Student: The target is thioredoxin from a Dependentiae bacterium: MVQDITNNTFKKEVLESTKPVIIDAYASWCGPCQHMSPIFEEVANALGDSCTFFKLNVDEERELAAHLSIASIPTFLFFKNGVLASTESGYLSKADFEGKVTKLVKS

The starting nanobody, numbered sequentially along its chain, is: QVQLQESGGGLVQPGGSLRLSCAASGSPVSKYDLGWYRQDPGKGRELVALINVVGKIDYAGSVKGRFTISRDNAKNTVYLEMSSLKPEDTAVYYCNAEDPFTGRGPEHFWGQGTQVTVSS

The predicted pose of the binder on its target:
């Protein structure tokens, strides 16, 4: 089960991480987020040795979500060496999502 | 823990340009919200430009279109490119690094400031 990131853990787990970090910003009421969740978990299980995966509940972490400029859900944030490399908004197929993760790891 | 040192200030005529630099040590600038502030004598510091940890940039209305903030993570340095300078831009300019993720509210780190004077 992929763990949630919070305002109190964000610096240590994301900004100070030496591994790439991928964050799935979601809310429990969001249908596309619900459909994306099993894909995110499946890829996290397959690629978790190469990078770290977190979820961000935008309703529980409103200040963090605002700070990260999250304007829609789902949004995927891709960090490398503590620096935001890219974002993707909306539902992604497993193939598209896996490709973006692999590109981040190899970059 | 991060230490900041500004440079590049000086005397310039109206309409001129300056580049301010803020060299950081002790911690990478990529971990902070970074900003430039300025202060007139007897007044508080006012925000000039901000670039946050995800690269979102904000400017004070009075400098928008004339000033550009940027960050070079490899050099661990923050810049303020100032153009079309006006006498009202005269101030001490301070670099700031803000850590908003402390769990106890935001923590700010300041440089010592660099004087910018715009006069004929």
């Amino acid at each position: 089960m992929v763990q949630d990131i919070t305002n109190n853990t964000f610096k240590k787990e994301v900004l100070e991480s030496t591994k790439p970090v991928i964050i799935d910003a979601y809310a429990s009421w969001c249908g596309p987020c619900q459909h994306m969740s099993p894909i995110f978990e499946e890829v996290a299980n397959a690629l978790g040795d190469s990078c770290t995966f977190f979820k961000l509940n935008v309703d529980e972490e409103r200040e963090l979500a605002a700070h990260l400029s999250i304007a829609s859900i789902p949004t995927f944030l891709f960090f490398k060496n503590g620096v935001l490399a890219s974002t993707e908004s909306g539902y992604l197929s497993k193939a598209d999502f896996e490709g973006k993760v692999t590109k981040l790891v190899k970059s | 823990q991060v230490q900041l040192q500004e440079s590049g200030g000086g005397l310039v005529q109206p309409g001129g340009s300056l580049r301010l630099s803020c060299a950081a040590s002790g911690s990478p600038v990529s971990k902070y919200d970074l900003g430039w502030y300025r202060q007139d004598p007897g007044k508080g510091r006012e925000l000039v430009a901000l670039i946050n940890v995800v690269g979102k940039i904000d400017y004070a209305g009075s400098v928008k279109g004339r000033f550009t903030i940027s960050r070079d993570n490899a050099k661990n340095t923050v810049y303020l490119e100032m153009s079309s300078l006006k006498p009202e831009d005269t101030a001490v300019y301070y670099c700031n690094a803000e850590d908003p993720f402390t769990g106890r509210g935001p923590e700010h780190f300041w440089g010592q400031g660099t004087q910018v004077t715009v006069s004929s």

Tutor: Every structure and binding effect discussed here is predicted by computation, and none is measured in a laboratory.

Student: What does K56→N, in the binder's CDR2, do?

Tutor: It is predicted to be deleterious. K56 only grazes target S69, and with the shorter, uncharged asparagine the nanobody has no reliably modelled pose. So faint a contact does not explain the loss. The starting design remains the incumbent, the best design so far.

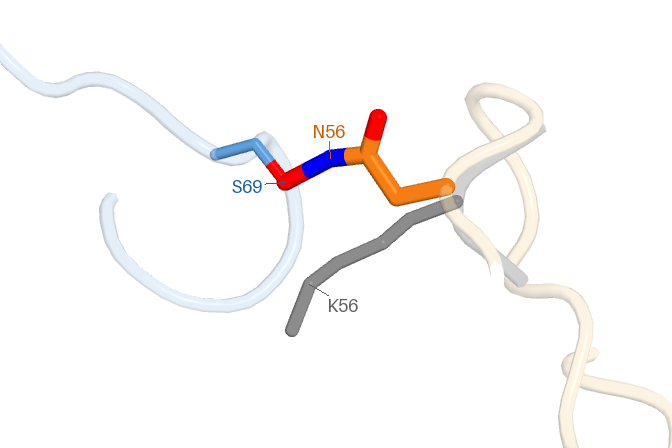
K56→N is shown near target S69, with the old side chain gray, the new one orange and the target in blue. Dashes in these pictures mark polar contacts in a single prediction; only those that persist from model to model count as bonds in the text.

Student: What about F101→L in CDR3?

Tutor: That edit is expected to reduce affinity sharply. The binder's phenylalanine rests against F10, K11 and L15 in a helical part of the target, whereas the leucine variant cannot be placed with confidence. Leucine is also hydrophobic, so the size and flat face of the ring probably matter.

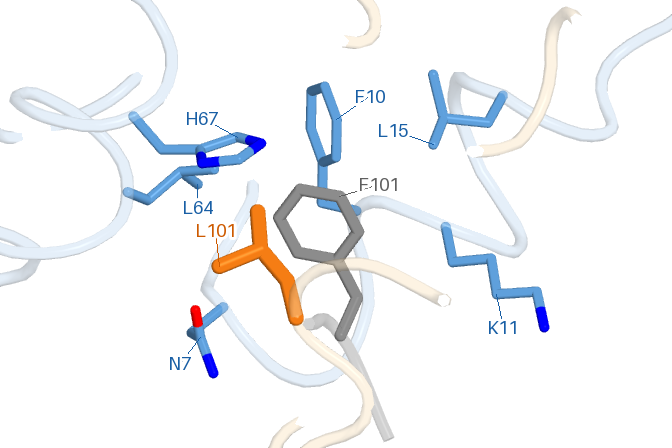
F101→L is shown with target residues including F10, K11 and L15.

Student: And D99→G, in the same loop?

Tutor: It is predicted to be strongly deleterious. Binder D99 lies against target K11 and forms a salt bridge with it. Glycine has no side chain to pair with the lysine and may also loosen the loop, and either effect could explain why no dependable pose emerges.

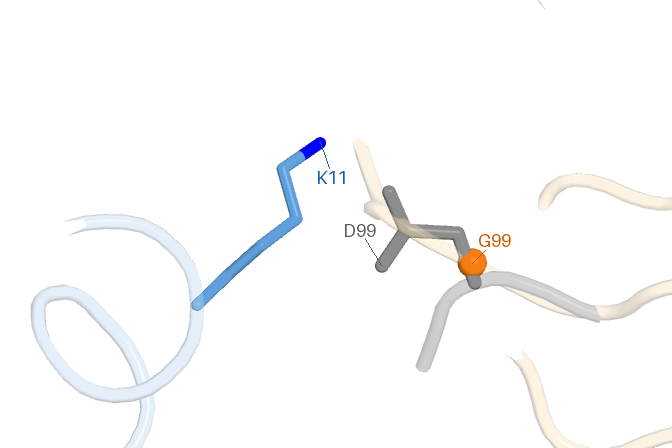
The D99→G variant is laid onto the earlier design's pose beside target K11.

Student: How does the binder fare with F101→Y?

Tutor: A large drop in affinity is expected. Tyrosine keeps the ring that meets target F10, K11 and L15, yet the variant's placement becomes uncertain. The added hydroxyl may be hard to accommodate against this mostly nonpolar patch.

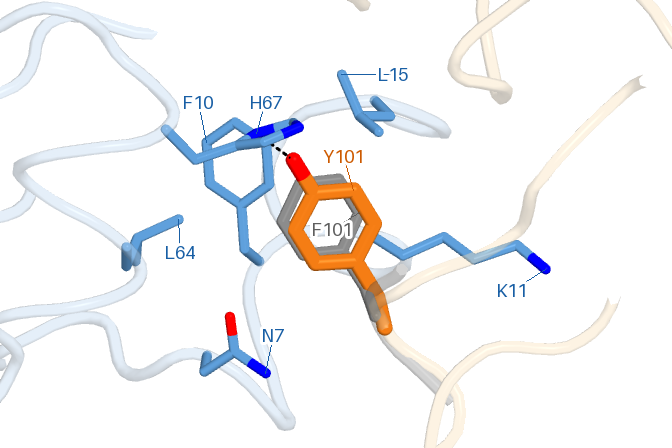
F101→Y appears with target residues including F10, K11 and L15.

Student: What happens with D33→L in CDR1?

Tutor: This edit is predicted to be beneficial, and the variant becomes the incumbent. Binder D33 touches and hydrogen-bonds to target H67, while leucine makes no lasting contact with the target. The gains appear elsewhere: binder K31 meets target L15, and target S69 acquires a hydrogen bond from binder N52 and a contact with binder K56. Binder F101 loses its contact with target K11. Removing a charge that is costly to shield from water may let the neighboring loops settle better.

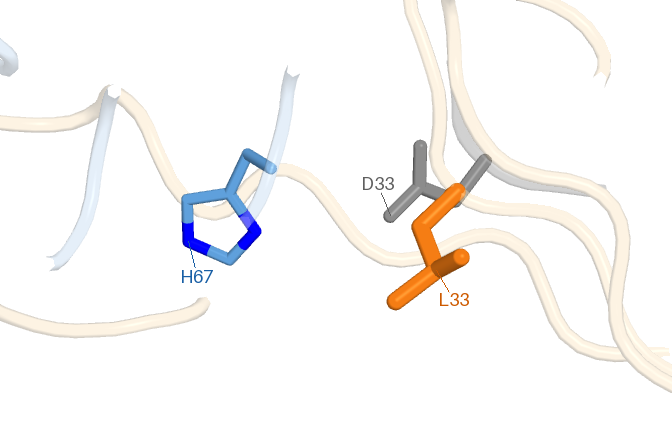
D33→L is shown beside target H67.

Student: With L33 carried forward, what does V53→T in CDR2 do?

Tutor: It is expected to reduce affinity greatly. Binder V53 only brushes target H67 and L68, but replacing one methyl group with a hydroxyl leaves no trustworthy pose. The contacts do not account for so large an effect; perhaps valine supports the shape of the loop.

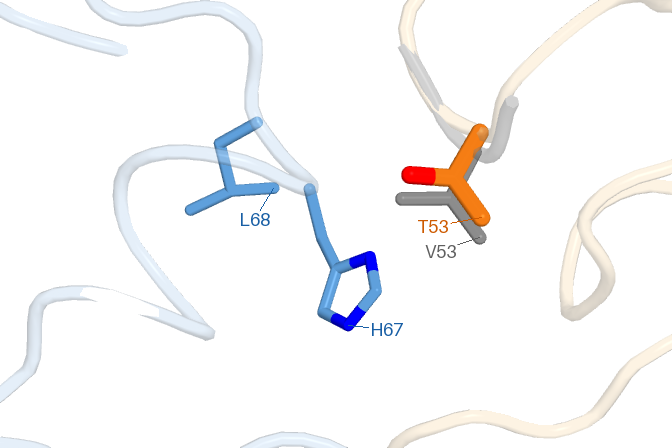
V53→T is shown near target H67 and L68.

Student: What about D99→I in CDR3?

Tutor: The prediction is strongly deleterious. Isoleucine touches target K11 but cannot form the aspartate's salt bridge, and the nanobody shifts. Binder P28 reaches target V83, while binder K31 gives up its salt bridge to target E16, contacts target G82 and hydrogen-bonds to the backbone of target L15. Binder K56 leaves target S69. The new contacts apparently fail to make up for those lost.

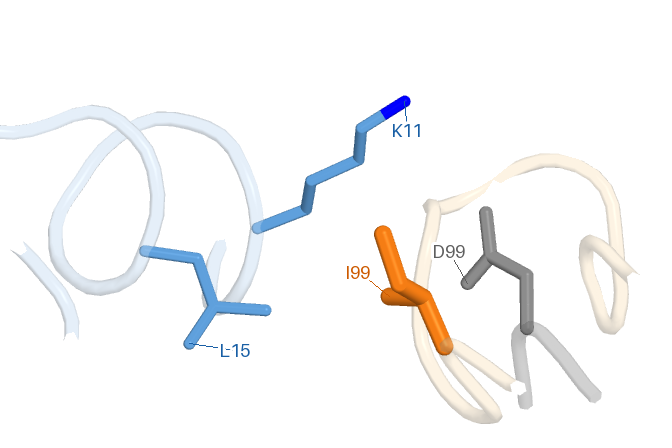
D99→I is shown with target K11 and L15.

Student: And V53→A in CDR2?

Tutor: Affinity is expected to fall steeply. Alanine stays nonpolar but trims the side chain that skims target H67 and L68, and the complex is no longer modelled convincingly. Together with the threonine result, this suggests that both the bulk and the nonpolar character of valine matter.

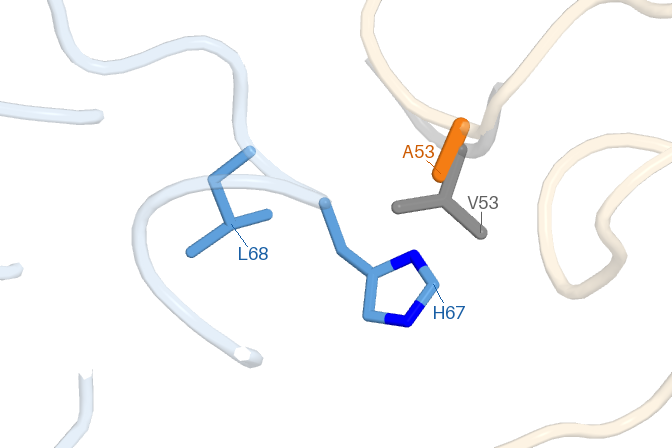
V53→A appears beside target H67 and L68.

Student: What does K31→E in CDR1 do?

Tutor: It is predicted to be about neutral, so the incumbent stays. Binder K31 contacts target L15 and E16, forming a salt bridge with the latter. Glutamate keeps the L15 contact but puts a negative charge near E16. Since the reversal is tolerated, that salt bridge probably contributes little.

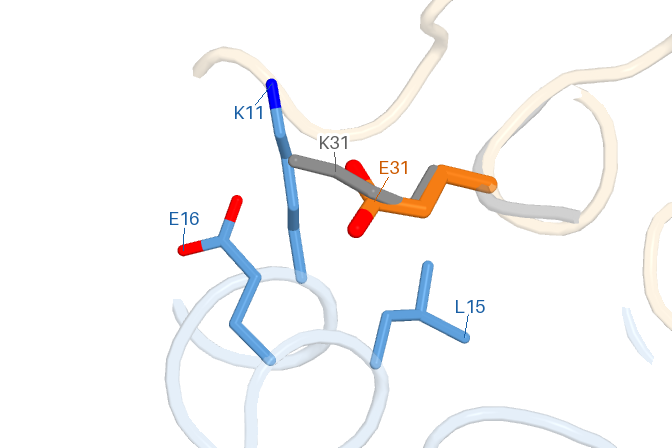
K31→E is shown with target K11, L15 and E16.

Student: How about F101→I in CDR3?

Tutor: That is predicted to be highly deleterious. In the incumbent, the ring nestles against target F10, L15, L64 and H67. With isoleucine there is no clear binding arrangement, plausibly because a compact, branched side chain cannot span those residues.

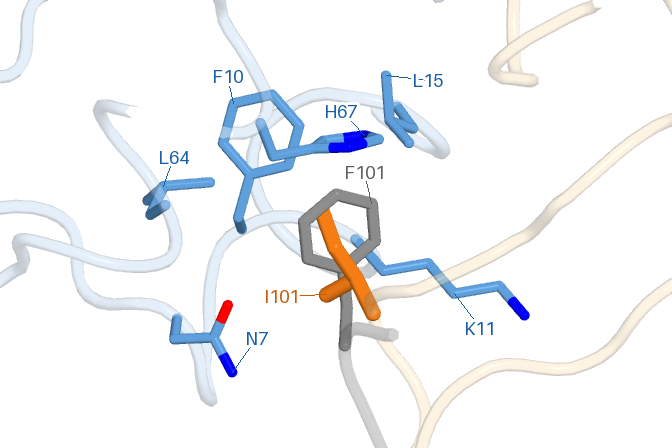
F101→I is shown among target residues including F10, L15, L64 and H67.

Student: And F101→T at the same position?

Tutor: It too is expected to reduce affinity severely. Threonine is smaller and more polar than the ring that covers target F10, L15, L64 and H67, and the pose is again unresolved. It likely offers too little nonpolar surface for this patch.

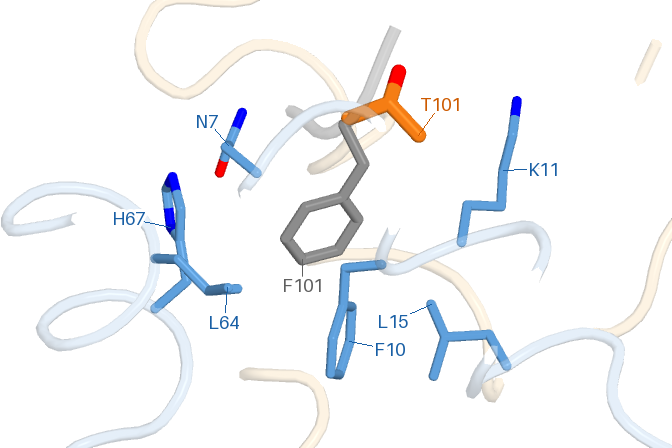
The F101→T variant is laid onto the earlier design's pose near target F10, L15, L64 and H67.

Student: What follows from N52→G in CDR2?

Tutor: A strongly deleterious effect is predicted. Binder N52 hydrogen-bonds to target S69 and to the backbone of target H67, whereas glycine holds no stable contact. Binder F101 picks up target N7, but binder K31 loses target L15. The missing hydrogen bonds are the likeliest cause.

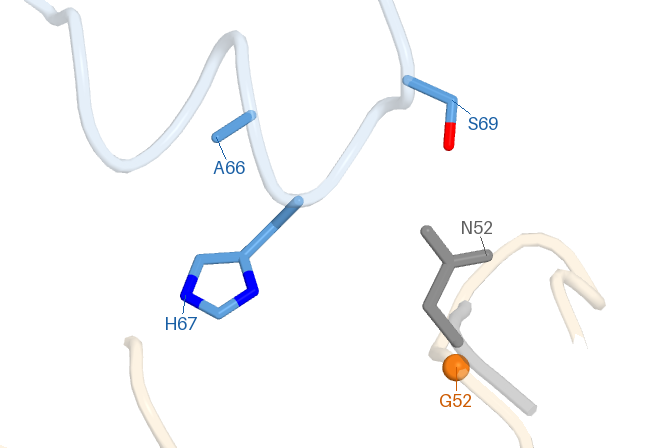
N52→G is shown with target A66, H67 and S69.

Student: What about D99→L in CDR3?

Tutor: Expected affinity drops a long way. The salt bridge to target K11 is no longer possible, and the variant has no well-defined pose. Glycine, isoleucine and leucine differ in shape but all remove the negative charge, which points to that charge as the feature that matters.

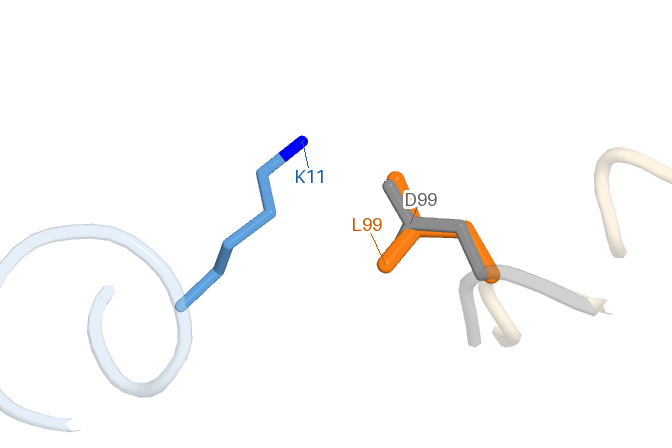
The D99→L variant is laid onto the earlier design's pose next to target K11.

Student: And N52→V in CDR2?

Tutor: This variant is expected to have much lower affinity. Valine is close to asparagine in size, but its side chain cannot hydrogen-bond to target S69 or the H67 backbone, and its placement is unreliable. Alongside the glycine result, that suggests the site needs the polar amide and that filling the space is insufficient.

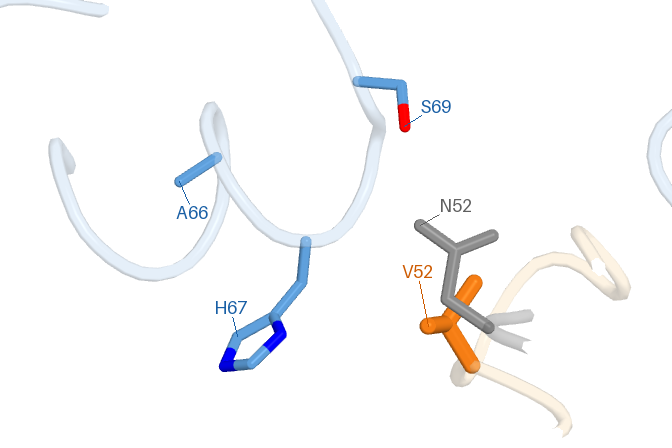
N52→V appears near target A66, H67 and S69.

Student: What does F101→Y do now that the binder carries L33?

Tutor: It is predicted to be deleterious. This time the tyrosine is modelled in place, keeping the phenylalanine's contacts with target F10, L15, L64 and H67 and adding target K11. Those contacts alone do not explain the loss, though a cost for partly burying the hydroxyl would fit both tyrosine variants.

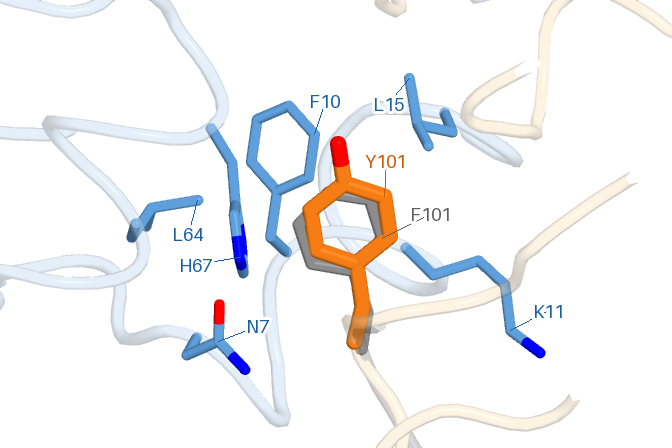
F101→Y is shown with target F10, K11, L15, L64 and H67.

Student: How does K31→L in CDR1 turn out?

Tutor: It is expected to enhance affinity, and it joins L33 in a new incumbent. Leucine gives up the lysine's contact and salt bridge with target E16 but stays against target L15, and binder F101 regains target K11. Lysine and glutamate perform about equally here, so the useful feature is probably nonpolar contact with L15, which leucine is better suited to provide.

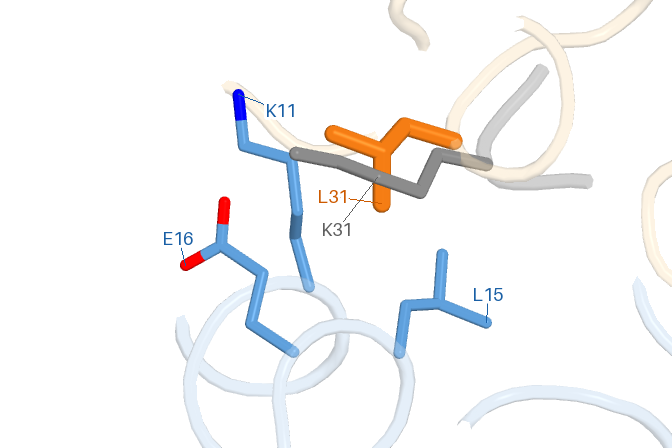
K31→L is shown beside target K11, L15 and E16.

Student: And S30→H, next to it in CDR1?

Tutor: The edit is predicted to be beneficial and is carried forward. Binder S30 makes only glancing contact with target L15. Histidine hydrogen-bonds to that residue's backbone and lies against target G82 and V83. Its larger side chain seems to reach surface that serine cannot, offering both a polar nitrogen and a flat ring.

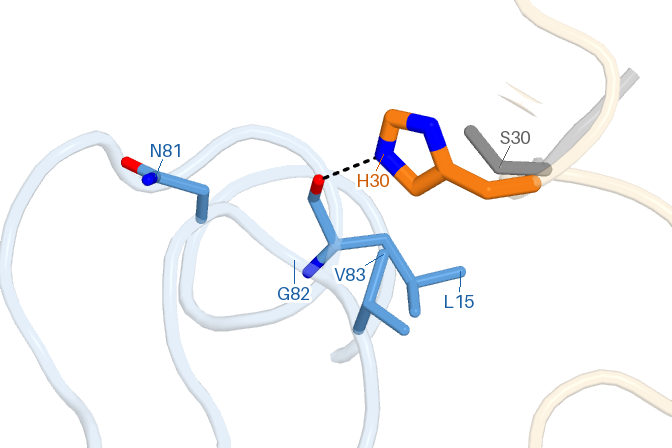
S30→H is shown with target L15, N81, G82 and V83.

Student: Which design is best overall?

Tutor: The one combining D33→L, K31→L and S30→H. It is expected to bind far better than the starting nanobody, and its interface is modelled with confidence. Its sequence is: QVQLQESGGGLVQPGGSLRLSCAASGSPVHLYLLGWYRQDPGKGRELVALINVVGKIDYAGSVKGRFTISRDNAKNTVYLEMSSLKPEDTAVYYCNAEDPFTGRGPEHFWGQGTQVTVSS

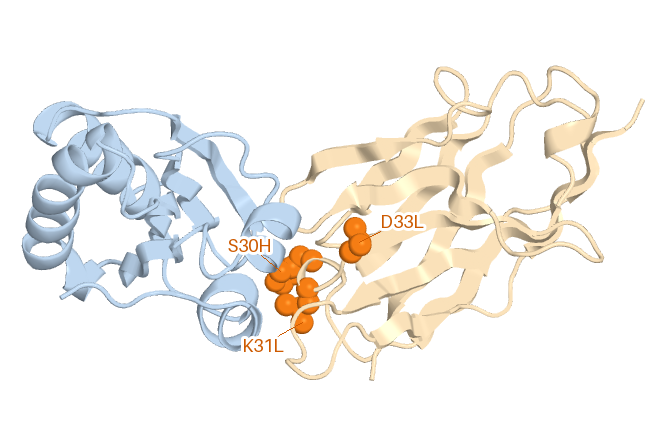
The final complex shows the target in pale blue and the binder in pale orange, with side chains that differ from the start as orange spheres.

Student: What does this target want from a binder?

Tutor: In CDR3, the predictions favor phenylalanine at 101 against target F10, K11, L15, L64 and H67, and aspartate at 99 to pair with target K11. In CDR2, they favor asparagine at 52 for hydrogen bonds to target S69 and the H67 backbone. They also favor keeping binder V53 and K56, for reasons the contacts leave unclear. Binder V54 sits against target L68, F79 and L84, and binder P100 contacts target H67 and N7, though no variant tests either position.

The predicted gains lie in CDR1: histidine at 30 to reach the target's L15 backbone, G82 and V83, leucine at 31 against target L15, and leucine in place of aspartate at 33. The predictions disfavor smaller or hydroxyl-bearing replacements at 101 and 53, loss of the charge at 99, and loss of the amide at 52. They also suggest judging each salt bridge separately, since the one to target K11 appears important while the one to target E16 appears dispensable.